A tyrosine, set beside a second tyrosine on a helix rich in charged side chains, was the most distinctive residue of the site. The target was a GGDEF domain-containing protein from Shewanella algae, possibly represented by a single domain, and the binder was an 84-residue minibinder with two helices. All structures and binding effects described here were inferred by computation, not observed.

Target sequence: MTGLSNRRHFDDRFQYYWLHSMQEGEPFSLVIGDIDFFKRYNDRYGHQQGDRCLQQVGALWRRYLLSHGALVAARIDGEELAALFPGKNEAQVKHLLQGFIEALLALGIEHKDSDAAAVVSMSLGVACHLPNQNHAPSELFAQADEALYRAKTLGRNRVEAASG

Starting binder sequence: MSEEEEFREFLREIRQDLKNFFKFVYFPFEVIIEEAEELGGGEDTLADVIDAIFDTLKNYMLYFIRRVKRLIKRFKKRLRRRRR

Modelled complex:
Amino acid sequence: MTGLSNRRHFDDRFQYYWLHSMQEGEPFSLVIGDIDFFKRYNDRYGHQQGDRCLQQVGALWRRYLLSHGALVAARIDGEELAALFPGKNEAQVKHLLQGFIEALLALGIEHKDSDAAAVVSMSLGVACHLPNQNHAPSELFAQADEALYRAKTLGRNRVEAASG
Amino acid sequence: MSEEEEFREFLREIRQDLKNFFKFVYFPFEVIIEEAEELGGGEDTLADVIDAIFDTLKNYMLYFIRRVKRLIKRFKKRLRRRRR
């Protein structure tokens, strides 16, 4: 019931909202995030505790982002989280994600083996397109992925935008 | 296209958007419930589930309303061009 099912439903909604944002000439933003040092978390606390951590982070992800205008906020693969913001630009989404970073830290989930923070934290990448017929949704995903990679190399526990 | 055909096309678009609204809102509810089951019960979990369900409904409804308003605006613009 399962990460694969969630990924297909995410992809269907991605295509739907992408098409309509293109029709309206509005920005379309994608967020991708990973839990920092999650393998180390599982190694230290066990996989049962790791599953509980994923559930807590996933619940916060969904509640926070849906309350701030996301139309999709989901766990799409293991510890990888994603969200879609039709109608919001990159700067708007990056700003609200700073609040998410703070809310996650405030949960206070101990992570003694993290090099990023004393508690569980996340790295986030944001990308935005004004969709048109010459763009593929996979380009937006690749740009969000690149921004996520940059967040990790800059020290984790942060949000980075594709535009820099 | 006649005025009647334009109106029928407008209604067809509304019907499709309504179908997509119901199709898309159902899946987040399943995810919210499954994650709540995995976390276990309690007053805090119940409050979080209720909040997530209402936030999801609100955001999907607002998006649907925006879509309908945009379709109405487009339809009115087409009628003004024809009457000129």

Each trial made one or two substitutions in the parent sequence, meaning the best binder so far, and was compared with it. The starting design could not be placed on the target with confidence.

The model suggested that N20S, in the binder's first helix, did not affect recognition of the target. The new serine lay against target Tyr16, but the parent offered no reliable arrangement for comparison. Acquiring a modelled contact was not enough to displace the parent sequence.

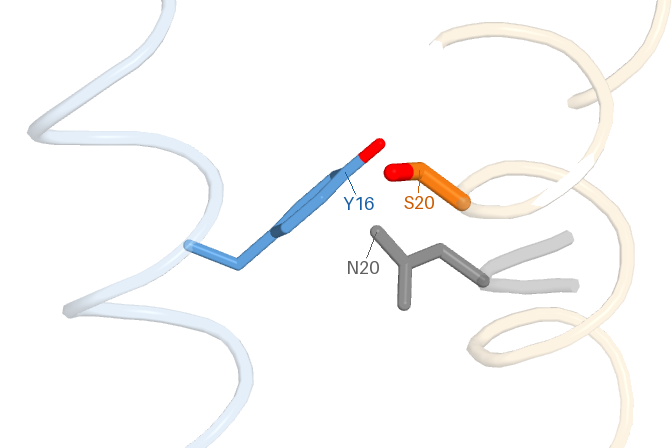
N20S near target Tyr16, with the old side chain in gray, the new one in orange and the target in blue. Only one of the repeated predictions is pictured each time, with dashes for its possible hydrogen bonds; only those that persist from model to model count as bonds in the text.

The predicted outcome for F27A/L39H, both in the first helix, was a wash. Binder Ala27 rested on target His9, while binder His39 only grazed target Gln55. A methyl group and a glancing histidine bury little surface, which may explain why these contacts brought no advantage.

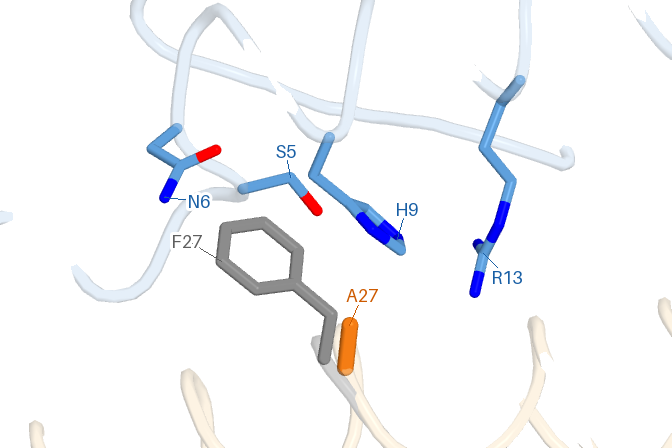
F27A with target Ser5, Asn6, His9 and Arg13.

The expected consequence of F27V was unchanged binding. Valine kept the position hydrophobic while replacing the aromatic ring with a short, branched side chain. Neither version had a dependable placement, so there were no contacts to compare.

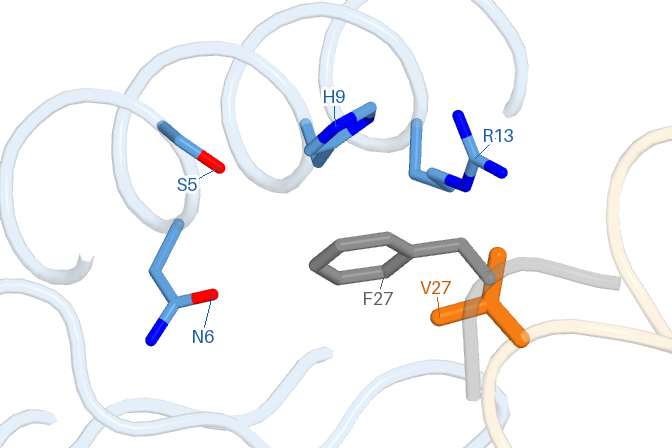
F27V with target Ser5, Asn6, His9 and Arg13.

In the K19E/F27L variant, predicted recognition was much as before. One substitution reversed a charge on the first helix, and the other tried a larger aliphatic residue at binder position 27. The complex remained uncertain. Alanine, valine and leucine had now each appeared there without a gain, though in a binder too poorly placed to reveal much about its preferences.

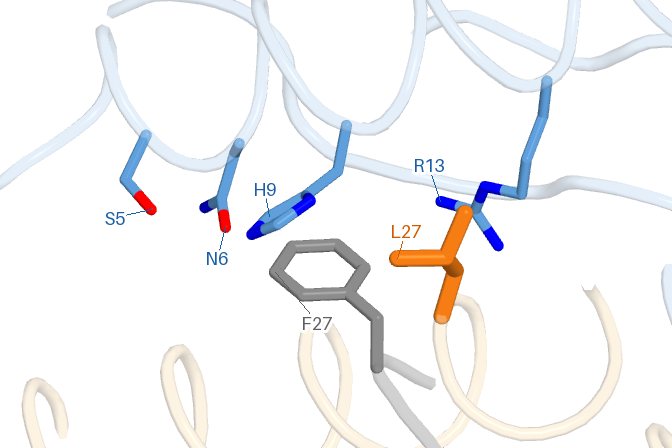
F27L with target Ser5, Asn6, His9 and Arg13.

For R66Y, in the second helix, the computed change in binding was a decrease. A flexible, positive side chain gave way to a neutral aromatic one. Losing the charge may have mattered, but with neither parent nor variant reliably docked, contacts could not explain the result.

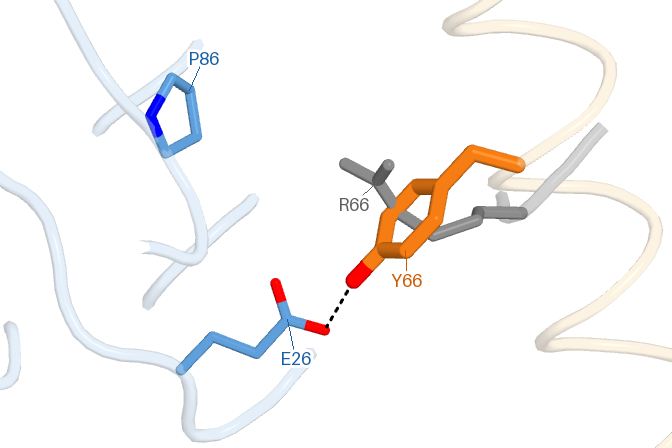
R66Y with target Glu26 and Pro86.

The verdict on D17N was that predicted binding was unaffected. Asparagine preserved the shape of this first-helix aspartate while removing its charge. The binder still found no clear position, and the starting design remained the parent sequence.

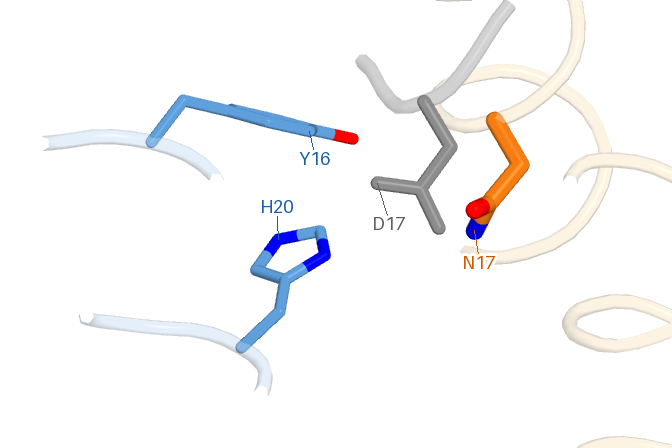
D17N with target Tyr16 and His20.

The model suggested that A52M enhanced recognition of the target. The binder now adopted a defined position, with Met52 of its second helix packed against target Arg62, Arg63 and Leu66. Arginine has a hydrocarbon stalk beneath its charged tip, so neighboring arginines and a leucine can form a largely nonpolar patch. The long, flexible methionine probably filled space there that alanine could not reach. A52M was carried forward.

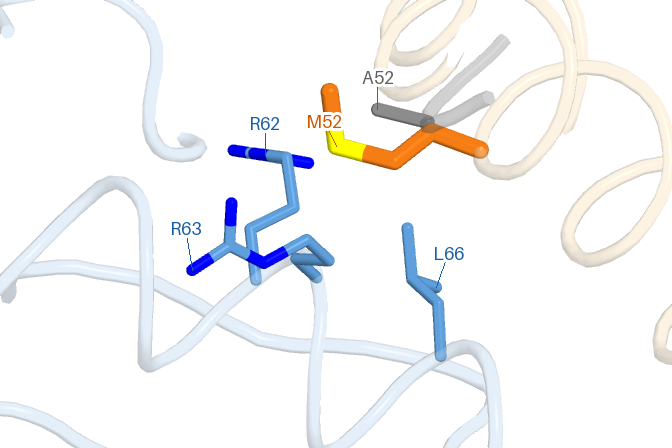
A52M with target Arg62, Arg63 and Leu66.

Against this new parent sequence, the predicted outcome for N59L was a large loss. Binder Asn59, in the second helix, had hydrogen-bonded to the backbone of target Leu66 and Ala70 and packed on Gly69, where a target helix runs into a loop. With leucine, the complex could no longer be modelled confidently. Leucine is similar in size but cannot form hydrogen bonds, and it probably left those backbone groups without a partner.

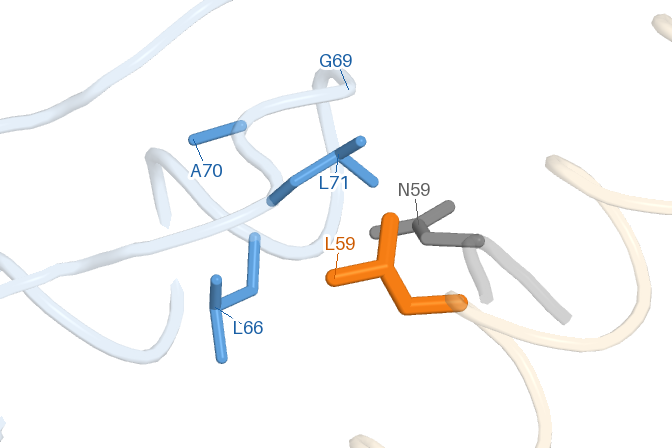
N59L with target Leu66, Gly69, Ala70 and Leu71.

The expected consequence of R67F was greatly weakened binding. Binder Arg67, farther along the same helix, had lain against target His20, hydrogen-bonded to it and formed a salt bridge with target Glu24. The variant had no reliable placement. Phenylalanine could in principle pack on a histidine, but it offers neither the charge nor the hydrogen-bond donors, which were the likely reasons arginine suited this spot.

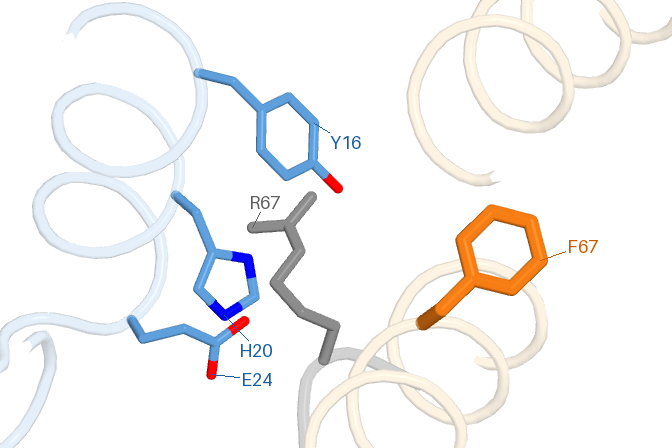
R67F with target Tyr16, His20 and Glu24.

In the D48N/R70F variant, predicted recognition was better. Both positions lay on the second helix. Binder Asp48 had formed a salt bridge with target Arg63, whereas Asn48 made a hydrogen bond and kept the packing. Binder Arg70 had packed on target Glu24 and Glu26, with a salt bridge to the latter; Phe70 instead covered Gln23 and Glu24, plausibly using their nonpolar methylene groups.

Elsewhere, binder Ile32 reached target Arg62, and binder Tyr60 and Tyr63 gained hydrogen bonds to target Tyr16 and His20, respectively. Binder Tyr63 left target Pro86, and binder Arg74 lost its salt bridge to target Glu24. Neither substitution was tested alone, so the credit belonged to the pair, and both entered the parent sequence.

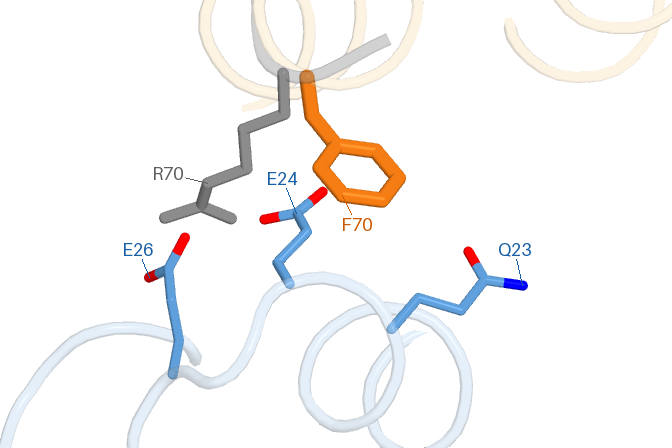
R70F with target Gln23, Glu24 and Glu26.

For L39H/Y63T, the computed change in binding was a steep decrease. Binder Leu39 had packed on target Gln55. Binder Tyr63, in the second helix, had nestled against target Tyr16, Tyr17 and Leu71 while hydrogen-bonding to His20. The variant lost its defined position. Threonine keeps a hydroxyl but lacks the ring and its reach, making the tyrosine's removal a plausible cause. L39H could not be cleared, however, since its earlier neutral showing came with another substitution and a poorly placed parent.

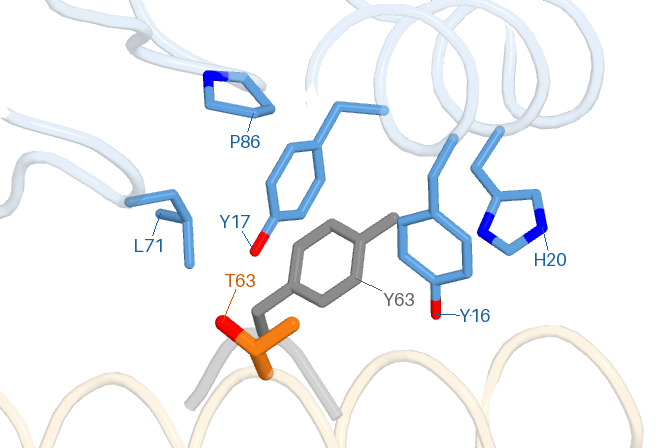
Y63T, with the variant laid onto the earlier design's pose, beside target Tyr16, Tyr17, His20, Leu71 and Pro86.

The verdict on N20M was essentially no change in predicted binding. Methionine packed on target Tyr16, as asparagine had. The backbone of binder Phe24 gained a hydrogen bond to target Arg13, and binder Tyr60 switched its hydrogen bond from target Tyr16 to the Leu71 backbone. Binder Asn48 and Tyr63 lost theirs to target Arg63 and His20. These shifts yielded no net benefit, and the substitution was not kept.

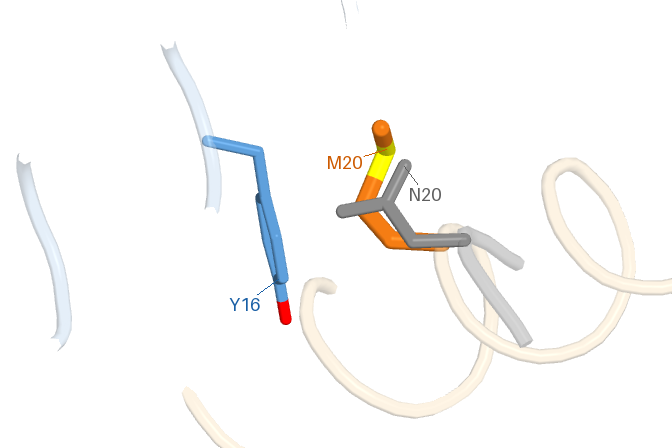
N20M with target Tyr16.

The model suggested that N20R likewise did not affect recognition. Arginine also rested on target Tyr16, while binder Tyr60 lost its hydrogen bond to that residue and its packing on target Leu71. Small, hydrophobic and charged replacements at binder position 20 had all touched the same ring without changing the outcome, which implied a tolerant contact. Asn20 stayed.

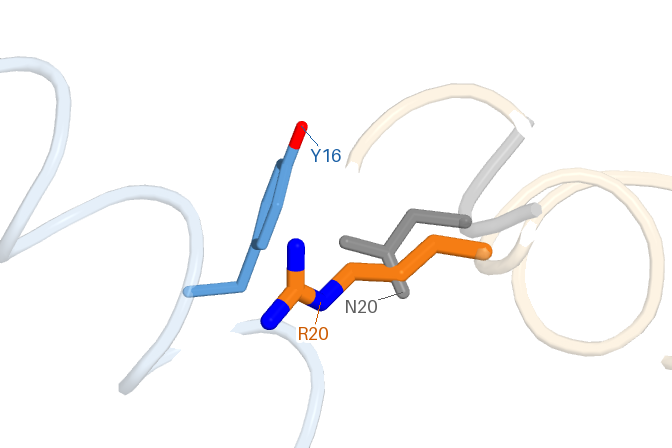
N20R with target Tyr16.

The predicted outcome for Y60Q was a gain. Binder Tyr60, in the second helix, had hydrogen-bonded to target Tyr16 and packed on Tyr17 and Leu71. Gln60 instead hydrogen-bonded to Tyr17 and to the backbone of Leu71, a strand residue. Its slimmer side chain, able both to donate and to accept hydrogen bonds, may have fitted these polar groups better than the ring did.

Binder Asp55 also gained a salt bridge to target Arg63, and binder Tyr63 regained target Pro86 while losing its hydrogen bond to His20. Binder Asn48 lost contact with target Arg63, so the benefit may have involved a wider adjustment. Y60Q joined the parent sequence.

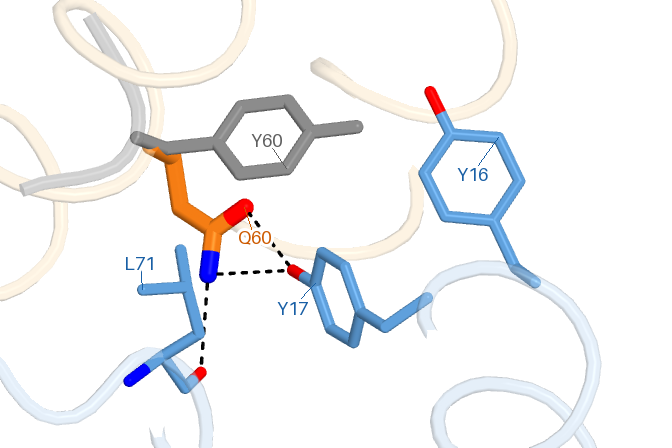
Y60Q with target Tyr16, Tyr17 and Leu71.

The expected consequence of L11I/R66K was preserved binding. Binder position 11, in the first helix, made no lasting contact with either side chain. Binder Lys66 retained the arginine's salt bridges to target Glu24 and Glu26. Together with the earlier decline for tyrosine, this suggested that positive charge mattered more there than exact shape. Binder Phe27 reached target Met1, and at target Arg63, binder Asn48 returned while Asp55 lost its salt bridge. The parent sequence was retained.

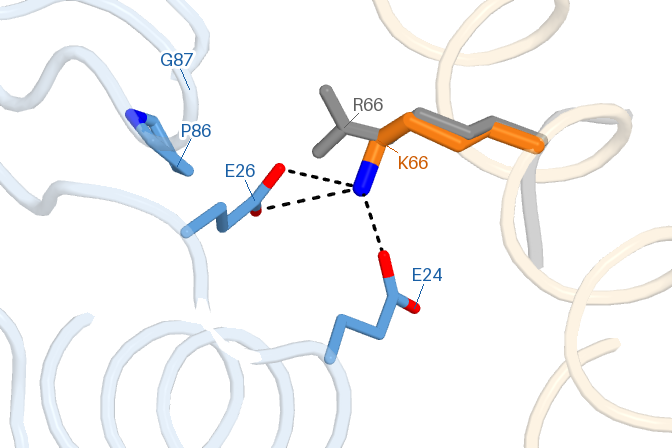
R66K with target Glu24, Glu26, Pro86 and Gly87.

In the V31E/D44E variant, predicted recognition was intact but no better. Binder Val31, in the first helix, had packed on target Arg62, and Glu31 formed a salt bridge with it instead. Binder position 44, in the second helix, made no persistent contact before or after. Binder Glu35 gained packing and a backbone hydrogen bond at target Ala59, and binder Asn48 packed on target Arg63. However, binder Asp51 and Asp55 lost their salt bridges to Arg63, and Asp51 its packing too. The gains and losses apparently offset each other, and the pair was not kept.

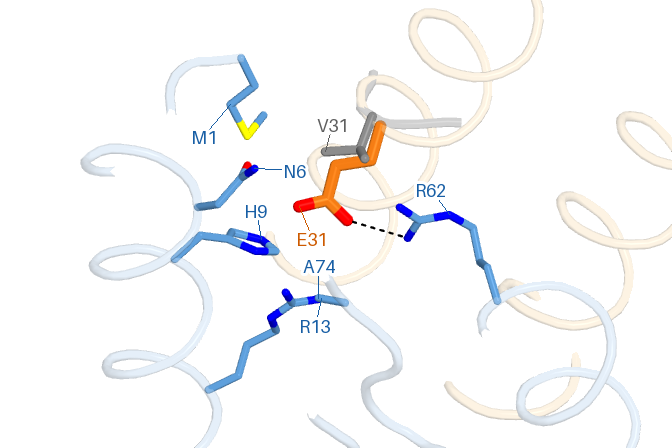
V31E with target Met1, Asn6, His9, Arg13, Arg62 and Ala74.

The best design overall carried D48N/A52M/Y60Q/R70F. Its predicted binding was far better than that of the starting design, and its interface was modelled with confidence.

Final binder sequence: MSEEEEFREFLREIRQDLKNFFKFVYFPFEVIIEEAEELGGGEDTLANVIDMIFDTLKNQMLYFIRRVKFLIKRFKKRLRRRRR

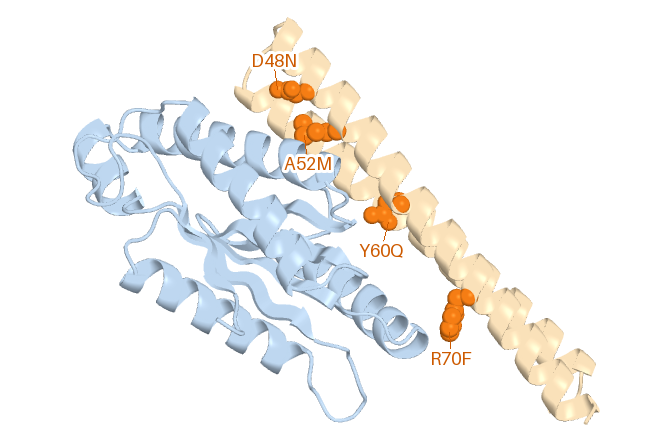
The whole final complex, with the target in pale blue, the binder in pale orange and side chains that differ from the start as orange spheres.

The predictions favored a binder whose second helix combined packing with well-placed polar groups. The clearest preferences, each isolated by a single substitution, were for methionine at binder position 52 against target Arg62, Arg63 and Leu66; asparagine at 59 for the backbone of target Leu66 and Ala70; glutamine at 60 for target Tyr17 and the Leu71 backbone; and arginine at 67 for target His20, Gln23 and Glu24. They also favored a positive side chain at binder position 66, facing target Glu24 and Glu26. Support for binder Tyr63, among target Tyr16, Tyr17, Leu71 and Pro86, came only from a paired change. The same held for binder Phe70 and for Asn48, which ended without a steady contact.

Around this core, binder Glu35, Asp51 and Asp55 supplied negative charge to target Arg62 and Arg63. On the first helix, binder Phe24 packed on target Arg13, Tyr16 and Tyr17, and binder Lys23 paired with target Asp12, though none of these binder residues was varied. Binder position 20 accepted diverse side chains. The predictions argued against replacing binder Asn59 or Arg67 with hydrophobic residues, putting tyrosine at 66, or shrinking Tyr63 together with changing Leu39.